# Nanobody design against a Brevibacillus SLH domain-containing protein

Target, an SLH domain-containing protein from Brevibacillus: MGKYGDTALMTMKLVESQEASSPLEAWERASIHMFGAGTASQKKGCPKSAFFGLCEEGFVRGIEPGSYTTSVDNKAYALQAVEWLKKNPSLSPKPTQLWKALHIPKSHNNQMDVVLSLWNHGYIDR

Starting nanobody, numbered sequentially along its chain: EVQLVESGGGLVQAGGSLRLSCVASGIISDSNVMAWYRQPPGNERDWVATIIRRITIYADSVKGRFTVSRDNAKNTLYLQMNSLEPEDTATYYCWDMNNNIWGQGTLVTVSS

In silico complex, binder last:
Amino acid sequence: MGKYGDTALMTMKLVESQEASSPLEAWERASIHMFGAGTASQKKGCPKSAFFGLCEEGFVRGIEPGSYTTSVDNKAYALQAVEWLKKNPSLSPKPTQLWKALHIPKSHNNQMDVVLSLWNHGYIDR
Amino acid sequence: EVQLVESGGGLVQAGGSLRLSCVASGIISDSNVMAWYRQPPGNERDWVATIIRRITIYADSVKGRFTVSRDNAKNTLYLQMNSLEPEDTATYYCWDMNNNIWGQGTLVTVSS
């Protein structure tokens, strides 16, 4: 689990503690903490869109469904990963292994770090 | 246990349209991730489109021309292909990720 997985977990803690007023603020603060404000890593869209794609569909415990991202592709990748994990609950893939199992014809860009972090810490219902 | 059978392929002129069907022998639901892939002659299998619940995504080469949909009551996945180009010539395969099952494919030939 890399820094983007840690960003997702800190986002959840900020939401749970009510230290952030919204999930979007929580991600902003968490990513600034992990990467520094304004850096390319802090602003990277793929892991953020994977996180919020799950949130939009109500997959993340503690965050209401809604409109959080405009990325249809990264949302689809994250949802696809959750369905794979539900069908393979005894497996513990690494992010790159999970990405490969989905047969997505693009390079992995930390979307699975987010999904796996939330899955492994009980934030996604089985 | 689940089997997928594609149909609807054939010969069509450039600019034309085809609708492919993929019928599943078992129950599928919105939680099933279904996709279309294609294999051009002599090439590797390329992703075309995926449907997850109500969300659809497309390869750039087909976006705006192809539409994936499904009818869960009929256990059927569809691919509507419009404005076909010779480069769309391929064997088209249906995939159910949840069961990790591929269909046998249906050939689409687009002539100029």

Nothing here was measured: the structures are computed, and each effect on binding reflects how a prediction model judged the interface.

## 1. Ile57Ala

Ile57Ala ranked worse than the starting design. The binder's Ile57, in CDR2, had rested against a helical patch formed by the target's Val72, Asp73, Ala76 and Tyr77, whereas the mutant could not be placed reliably. A lone methyl group was probably too small to cover that patch.

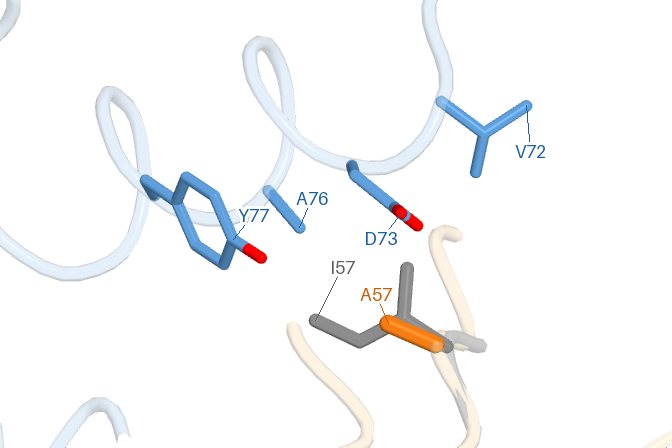
Ile57Ala laid onto the earlier pose beside target Val72, Asp73, Ala76 and Tyr77, with the old side chain gray, the new one orange and target residues blue. In every panel, a dashed line is a polar contact in that particular model; the text goes by what most predictions agree on, which may be fewer bonds.

## 2. Ile52Val

Predicted affinity increased greatly with Ile52Val, which became the running best. Both side chains at this CDR2 position lay against the target's Ala76, Leu79 and Gln80, so the contacts alone did not explain the gain. Valine keeps the branched, nonpolar shape with one carbon fewer, and may have fitted more comfortably against the helix.

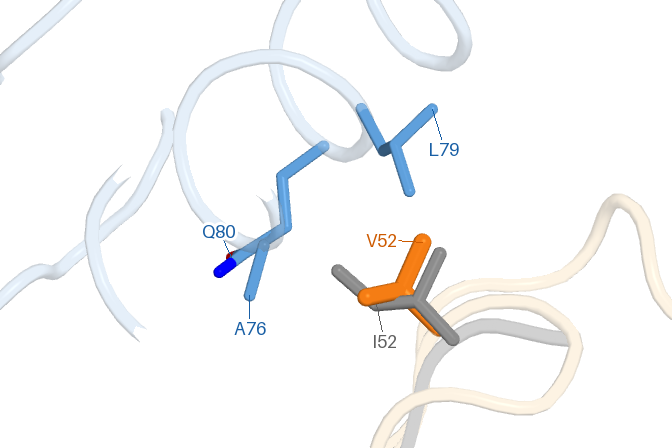
Ile52Val with target Ala76, Leu79 and Gln80.

## 3. Val52Ile + Arg54Ile

Val52Ile + Arg54Ile ranked far worse than the running best. The CDR2 residues being replaced had supplied Val52's fit against target Ala76, Leu79 and Gln80, and Arg54's salt bridge to target Glu57. No dependable pose emerged for the mutant. Restoring Ile52 reversed the previous gain and could account for much of the drop, so the cost of removing the arginine remained unknown.

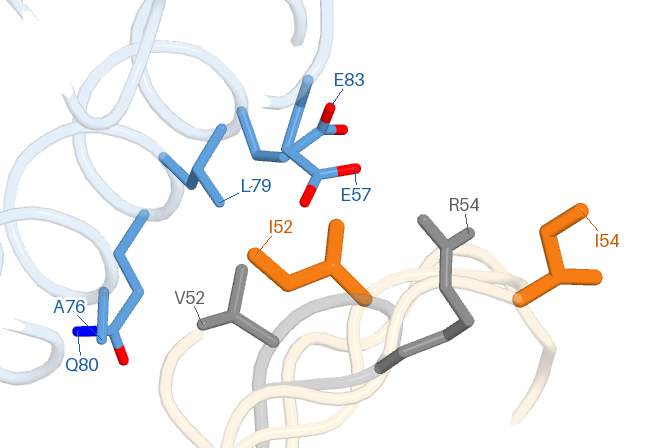
Val52Ile + Arg54Ile with target Glu57, Ala76, Leu79, Gln80 and Glu83.

## 4. Ile57His

Ile57His was predicted to be deleterious. Histidine formed a hydrogen bond to target Asp73 and stayed against Ala76 and Tyr77, but lost isoleucine's contact with Val72. The binder's Ile55 also picked up target Leu79. An exposed hydrogen bond must compete with water, and this one apparently did not repay the lost nonpolar contact.

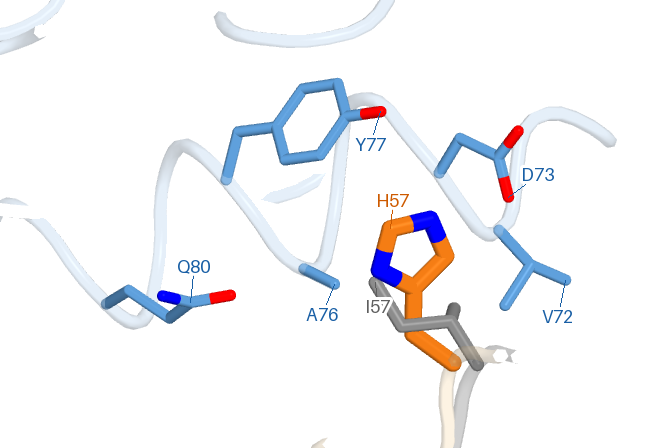
Ile57His with target Val72, Asp73, Ala76, Tyr77 and Gln80.

## 5. Ile55Met

Predicted affinity fell sharply with Ile55Met. In CDR2, Ile55 had leaned on target Lys75; methionine instead reached Glu57, Phe59 and Leu79, and the binder shifted.

The binder's Val52 lost target Ala76, its Tyr37 traded a hydrogen bond to the His103 backbone for contact with Pro105, and its Trp47 moved from Pro105 to Val72. A new salt bridge joined binder Glu44 to target Lys106. The longer side chain seems to have gained local contacts at the expense of the wider fit.

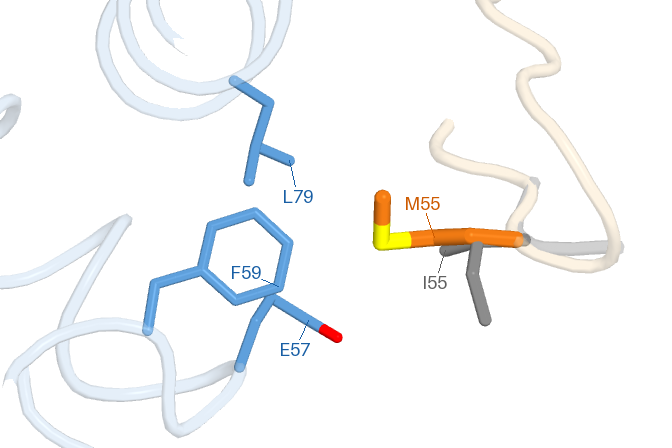
Ile55Met with target Glu57, Phe59 and Leu79, the old binder laid onto the new pose.

## 6. Ile57Met

Ile57Met was predicted to be very harmful. Isoleucine's contacts with target Val72, Asp73, Ala76 and Tyr77 gave way to an uncertain binding position. Since methionine is also hydrophobic and similar in volume, the patch appeared to favor isoleucine's compact, branched shape over a flexible chain.

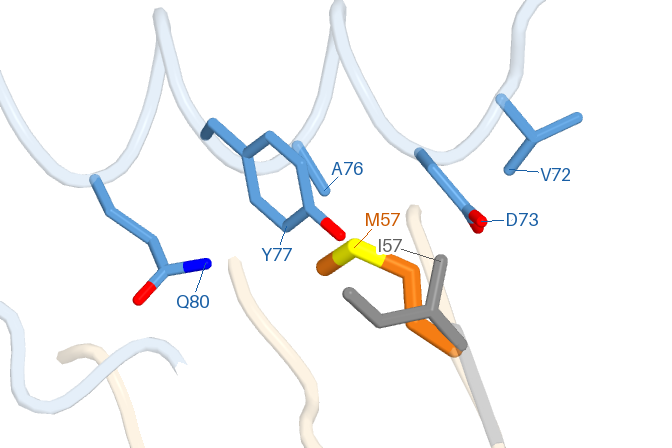
Ile57Met laid onto the earlier pose, with target Val72, Asp73, Ala76, Tyr77 and Gln80.

## 7. Thr56Leu

Thr56Leu was predicted to be neutral and was not kept. Either side chain only grazed target Val72. Although this CDR2 position lay between two sensitive isoleucines, it seemed poorly placed to bury any added hydrophobic surface.

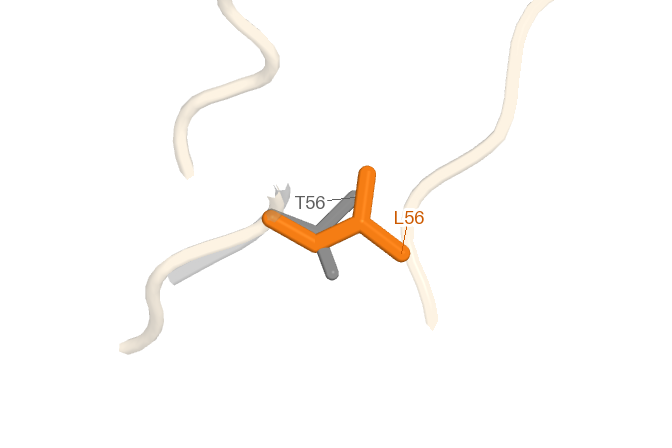
Thr56Leu, with no target residue close enough to be drawn.

## 8. Val33Asn

Val33Asn ranked far below the running best. The binder's Val33, in CDR1, had sat against target Gln80 and Glu83, and the mutant had no trustworthy pose. Those polar neighbors might seem to suit an amide, but their side chains also contain nonpolar carbon stems, which a small hydrophobic residue may match better.

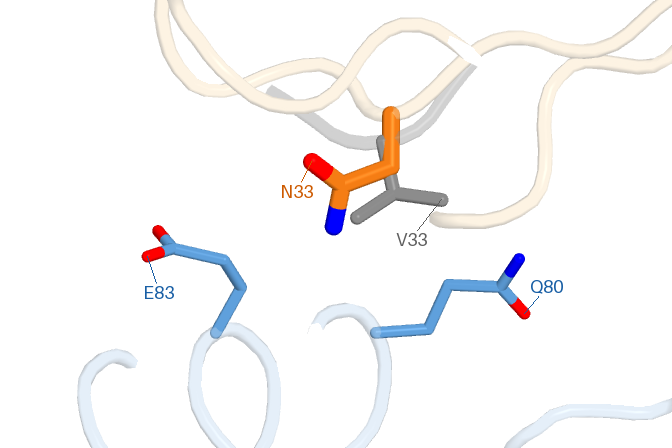
Val33Asn with target Gln80 and Glu83.

## 9. Ile57Ala + Asn99Asp

A large decrease in predicted affinity followed Ile57Ala + Asn99Asp. Of isoleucine's target partners, Ala57 kept only Asp73, while position 99 in CDR3 remained at the fringe of target Lys87. Elsewhere, binder Val52 lost Gln80, Ile55 gained Leu79, and Lys63 formed a salt bridge with Asp73.

The uncovered patch was the likelier cause, since Ile57Ala alone had ranked worse on the starting design. Asn99Asp was never tested separately.

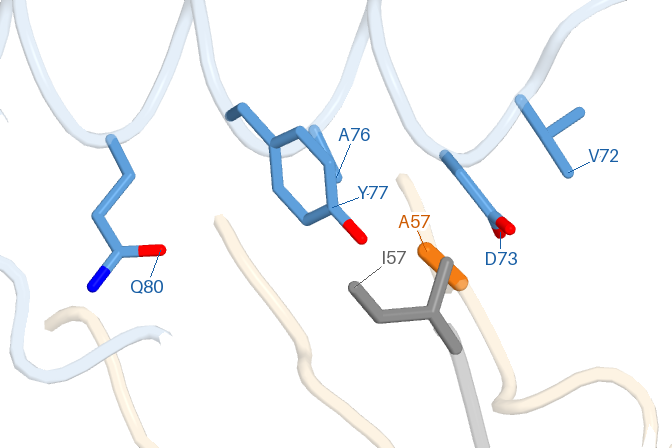
Ile57Ala with target Val72, Asp73, Ala76, Tyr77 and Gln80.

## 10. Asn98Val

Asn98Val left the ranking about the same, and the running best stood. The CDR3 asparagine had only brushed target Glu83 and Lys87, whereas valine settled against Lys87. Contact with a flexible, probably exposed lysine seemed to be worth little by itself.

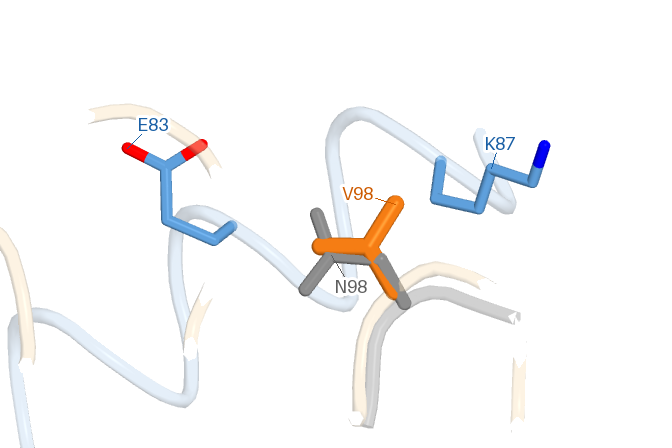
Asn98Val with target Glu83 and Lys87.

## 11. Val33Leu

Val33Leu was predicted to be strongly deleterious. Valine's fit against target Gln80 and Glu83 again gave way to an unresolved pose, this time with the nonpolar character preserved. Both leucine and asparagine extend farther than valine and branch later, which suggested a tight limit on size or shape.

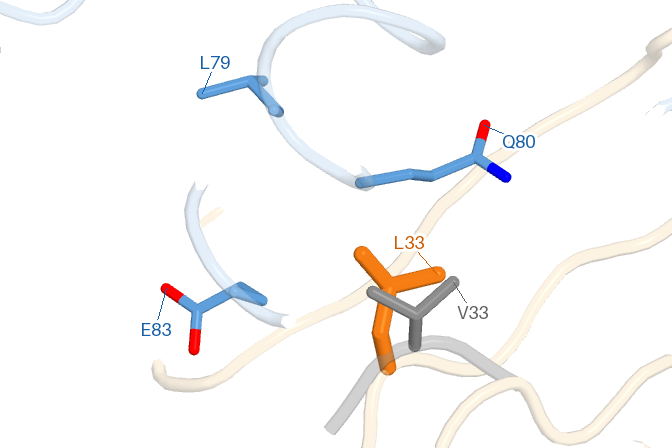
Val33Leu with target Leu79, Gln80 and Glu83.

## 12. Arg53Gln + Asn98Gln

Arg53Gln + Asn98Gln ranked better and became the running best. In CDR2, Arg53 had by now been touching target Phe59 and forming a salt bridge with Glu83. Gln53 kept both partners, meeting Glu83 through a hydrogen bond. In CDR3, Gln98 lay against target Lys87, which asparagine had scarcely reached.

A neutral amide can pair with a carboxylate at a lower cost in shed water than arginine, while the longer residue 98 may have added useful contact. Neither mutation was tested alone, so the credit belonged to the pair.

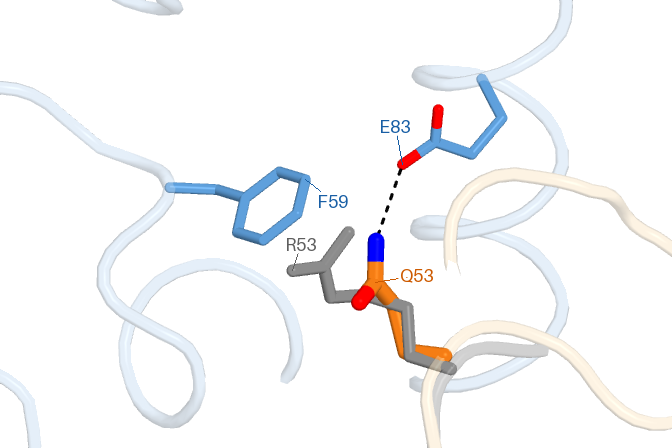
Arg53Gln with target Phe59 and Glu83.

## 13. Met97Glu

With Met97Glu, predicted affinity decreased steeply. The CDR3 methionine had touched target Trp84 and Leu102, and glutamate retained only Trp84. Placing a negative charge beside this hydrophobic surface, and near the target's own Glu83, was probably costly.

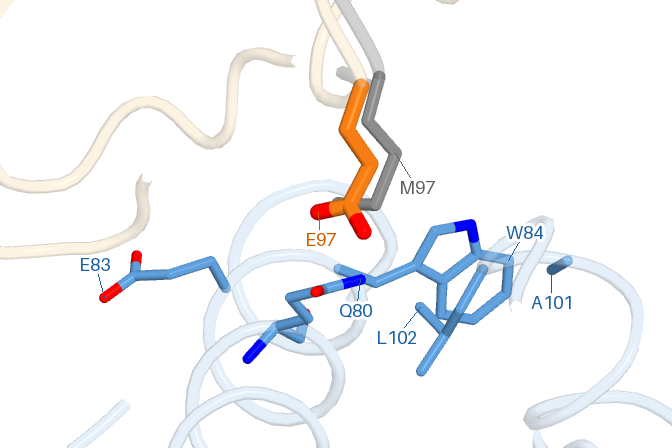
Met97Glu with target Gln80, Glu83, Trp84, Ala101 and Leu102.

## 14. Thr50Ser + Val52Ala

Thr50Ser + Val52Ala ranked much worse. In CDR2, Thr50 had made only glancing contact with target Gln80, while Val52 had fitted against Ala76, Leu79 and Gln80. With both trimmed, the complex could not be modelled with confidence. A gap at position 52 was a plausible cause, though the two mutations were not separated.

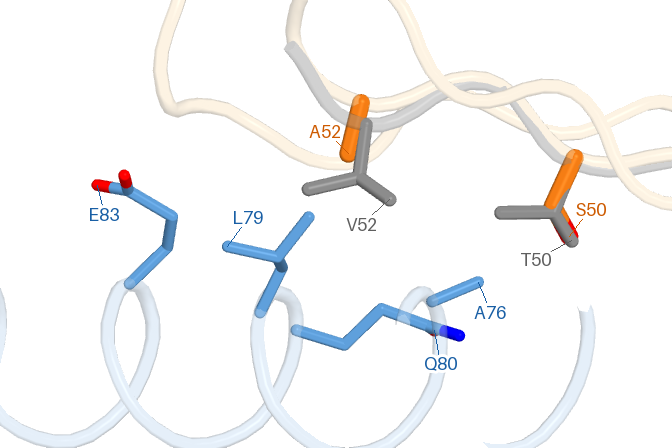
Thr50Ser + Val52Ala laid onto the earlier pose, with target Ala76, Leu79, Gln80 and Glu83.

## 15. Met97Gln

Met97Gln was predicted to be beneficial and was carried forward as the running best. Glutamine kept methionine's contact with target Trp84 and formed hydrogen bonds to both the backbone and side chain of Gln80. It gave up Leu102, which the binder's Trp95 now touched.

Glutamate, with nearly the same shape, had ranked far worse here. The difference likely lay in glutamine's lack of charge and its ability to donate a hydrogen bond to a backbone carbonyl.

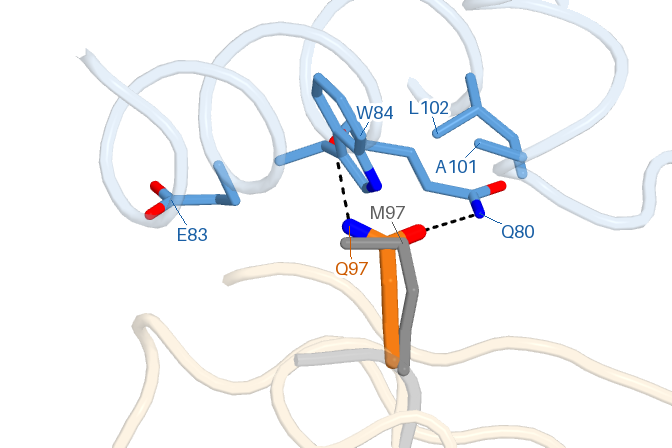
Met97Gln with target Gln80, Glu83, Trp84, Ala101 and Leu102.

## 16. Asn100Asp

Asn100Asp was predicted to be harmless but no help, and was not retained. This CDR3 position only skimmed target His103 with either side chain, so the new charge probably stayed in water without a close partner.

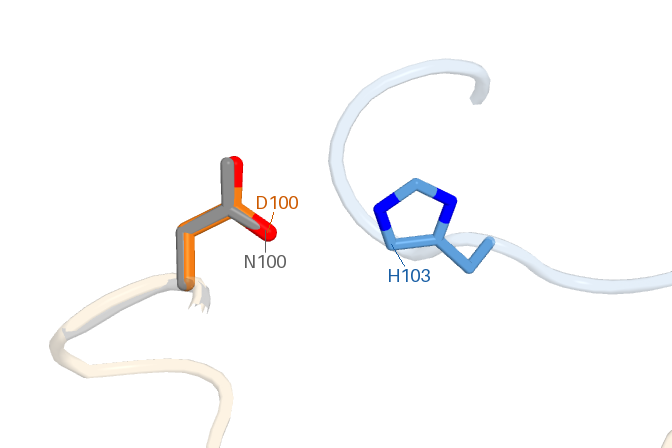
Asn100Asp with target His103.

## 17. Ser31Lys

Ser31Lys ranked worse than the running best. The CDR1 serine had lightly touched target Glu83 and Lys87; lysine kept only the faint Glu83 contact and formed no salt bridge. Repulsion from Lys87 was possible, but such slight contacts did not settle the cause.

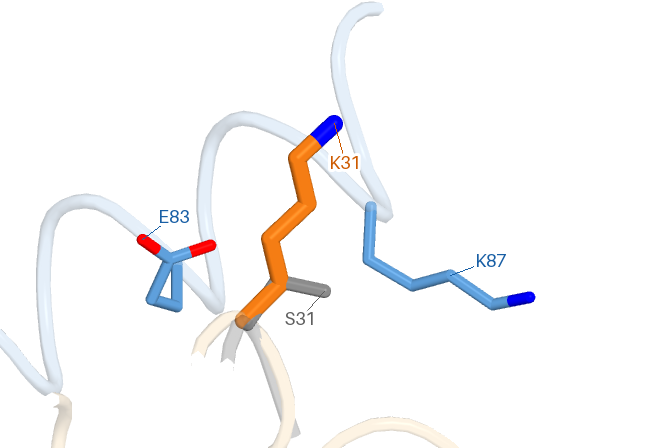
Ser31Lys with target Glu83 and Lys87.

## 18. Ser29Thr + Asn100Asp

Predicted affinity was essentially unchanged by Ser29Thr + Asn100Asp, and neither was kept. Position 29 in CDR1 had no persistent target contact before or after, and Asp100 again stayed at the margin of target His103. Both appeared too peripheral for these conservative changes to matter.

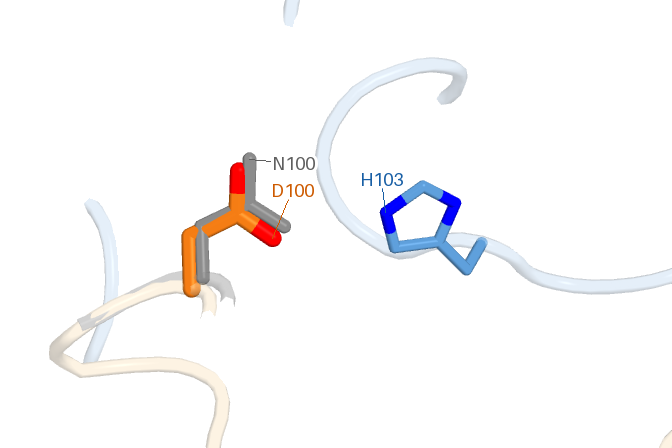
Asn100Asp with target His103.

## 19. Val52Thr

Val52Thr was predicted to be highly deleterious. Valine had nestled against target Ala76, Leu79 and Gln80, but the mutant found no convincing pose. Threonine has almost the same shape, with a hydroxyl replacing a methyl, so this site seemed to require nonpolar character as well as a close fit.

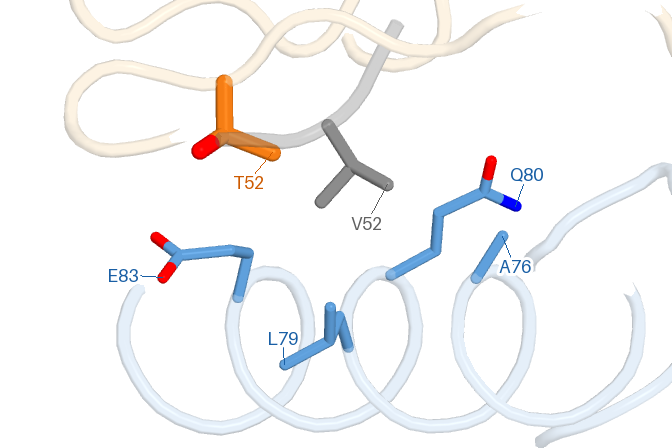
Val52Thr with target Ala76, Leu79, Gln80 and Glu83.

## The best design

The best design was mutant 15, carrying Ile52Val + Arg53Gln + Met97Gln + Asn98Gln. It ranked far better than the start, and its interface was predicted with confidence.

Its sequence: EVQLVESGGGLVQAGGSLRLSCVASGIISDSNVMAWYRQPPGNERDWVATIVQRITIYADSVKGRFTVSRDNAKNTLYLQMNSLEPEDTATYYCWDQQNNIWGQGTLVTVSS

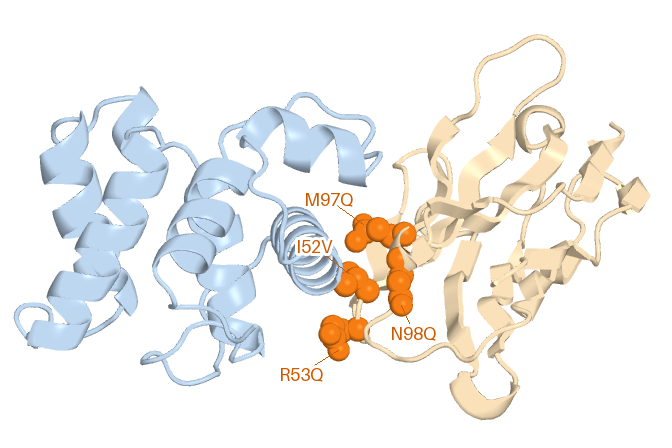
The whole final complex, with the target pale blue, the binder pale orange and the side chains that differ from the start shown as orange spheres.

## What this target wants from a binder

The predictions favored compact, branched, nonpolar side chains along the target's helical surface. Binder Val52 met Ala76, Leu79 and Gln80; Val33 met Gln80 and Glu83; Ile55 met Lys75; and Ile57 covered Val72, Asp73, Ala76 and Tyr77.

Beside this core, they favored neutral amides. Binder Gln97 hydrogen-bonded to target Gln80 while resting against Trp84. Gln53, bonded to Glu83, and Gln98, against Lys87, were supported only as a pair.

The binder's aromatic residues held the adjoining loop region: Tyr37 bonded to the target's His103 backbone, Trp47 lay against Pro105, and Trp95 touched Leu102 and His103. None was mutated, so their importance was inferred from the pose alone.

The predictions argued against larger or polar residues at binder positions 33 and 52, methionine at 55 or 57, alanine or histidine at 57, a negative charge at 97 and lysine at 31. The changes tried at 29, 56 and 100 made little difference. Overall, they favored preserving the snug core over adding a hydrogen bond or salt bridge at its expense.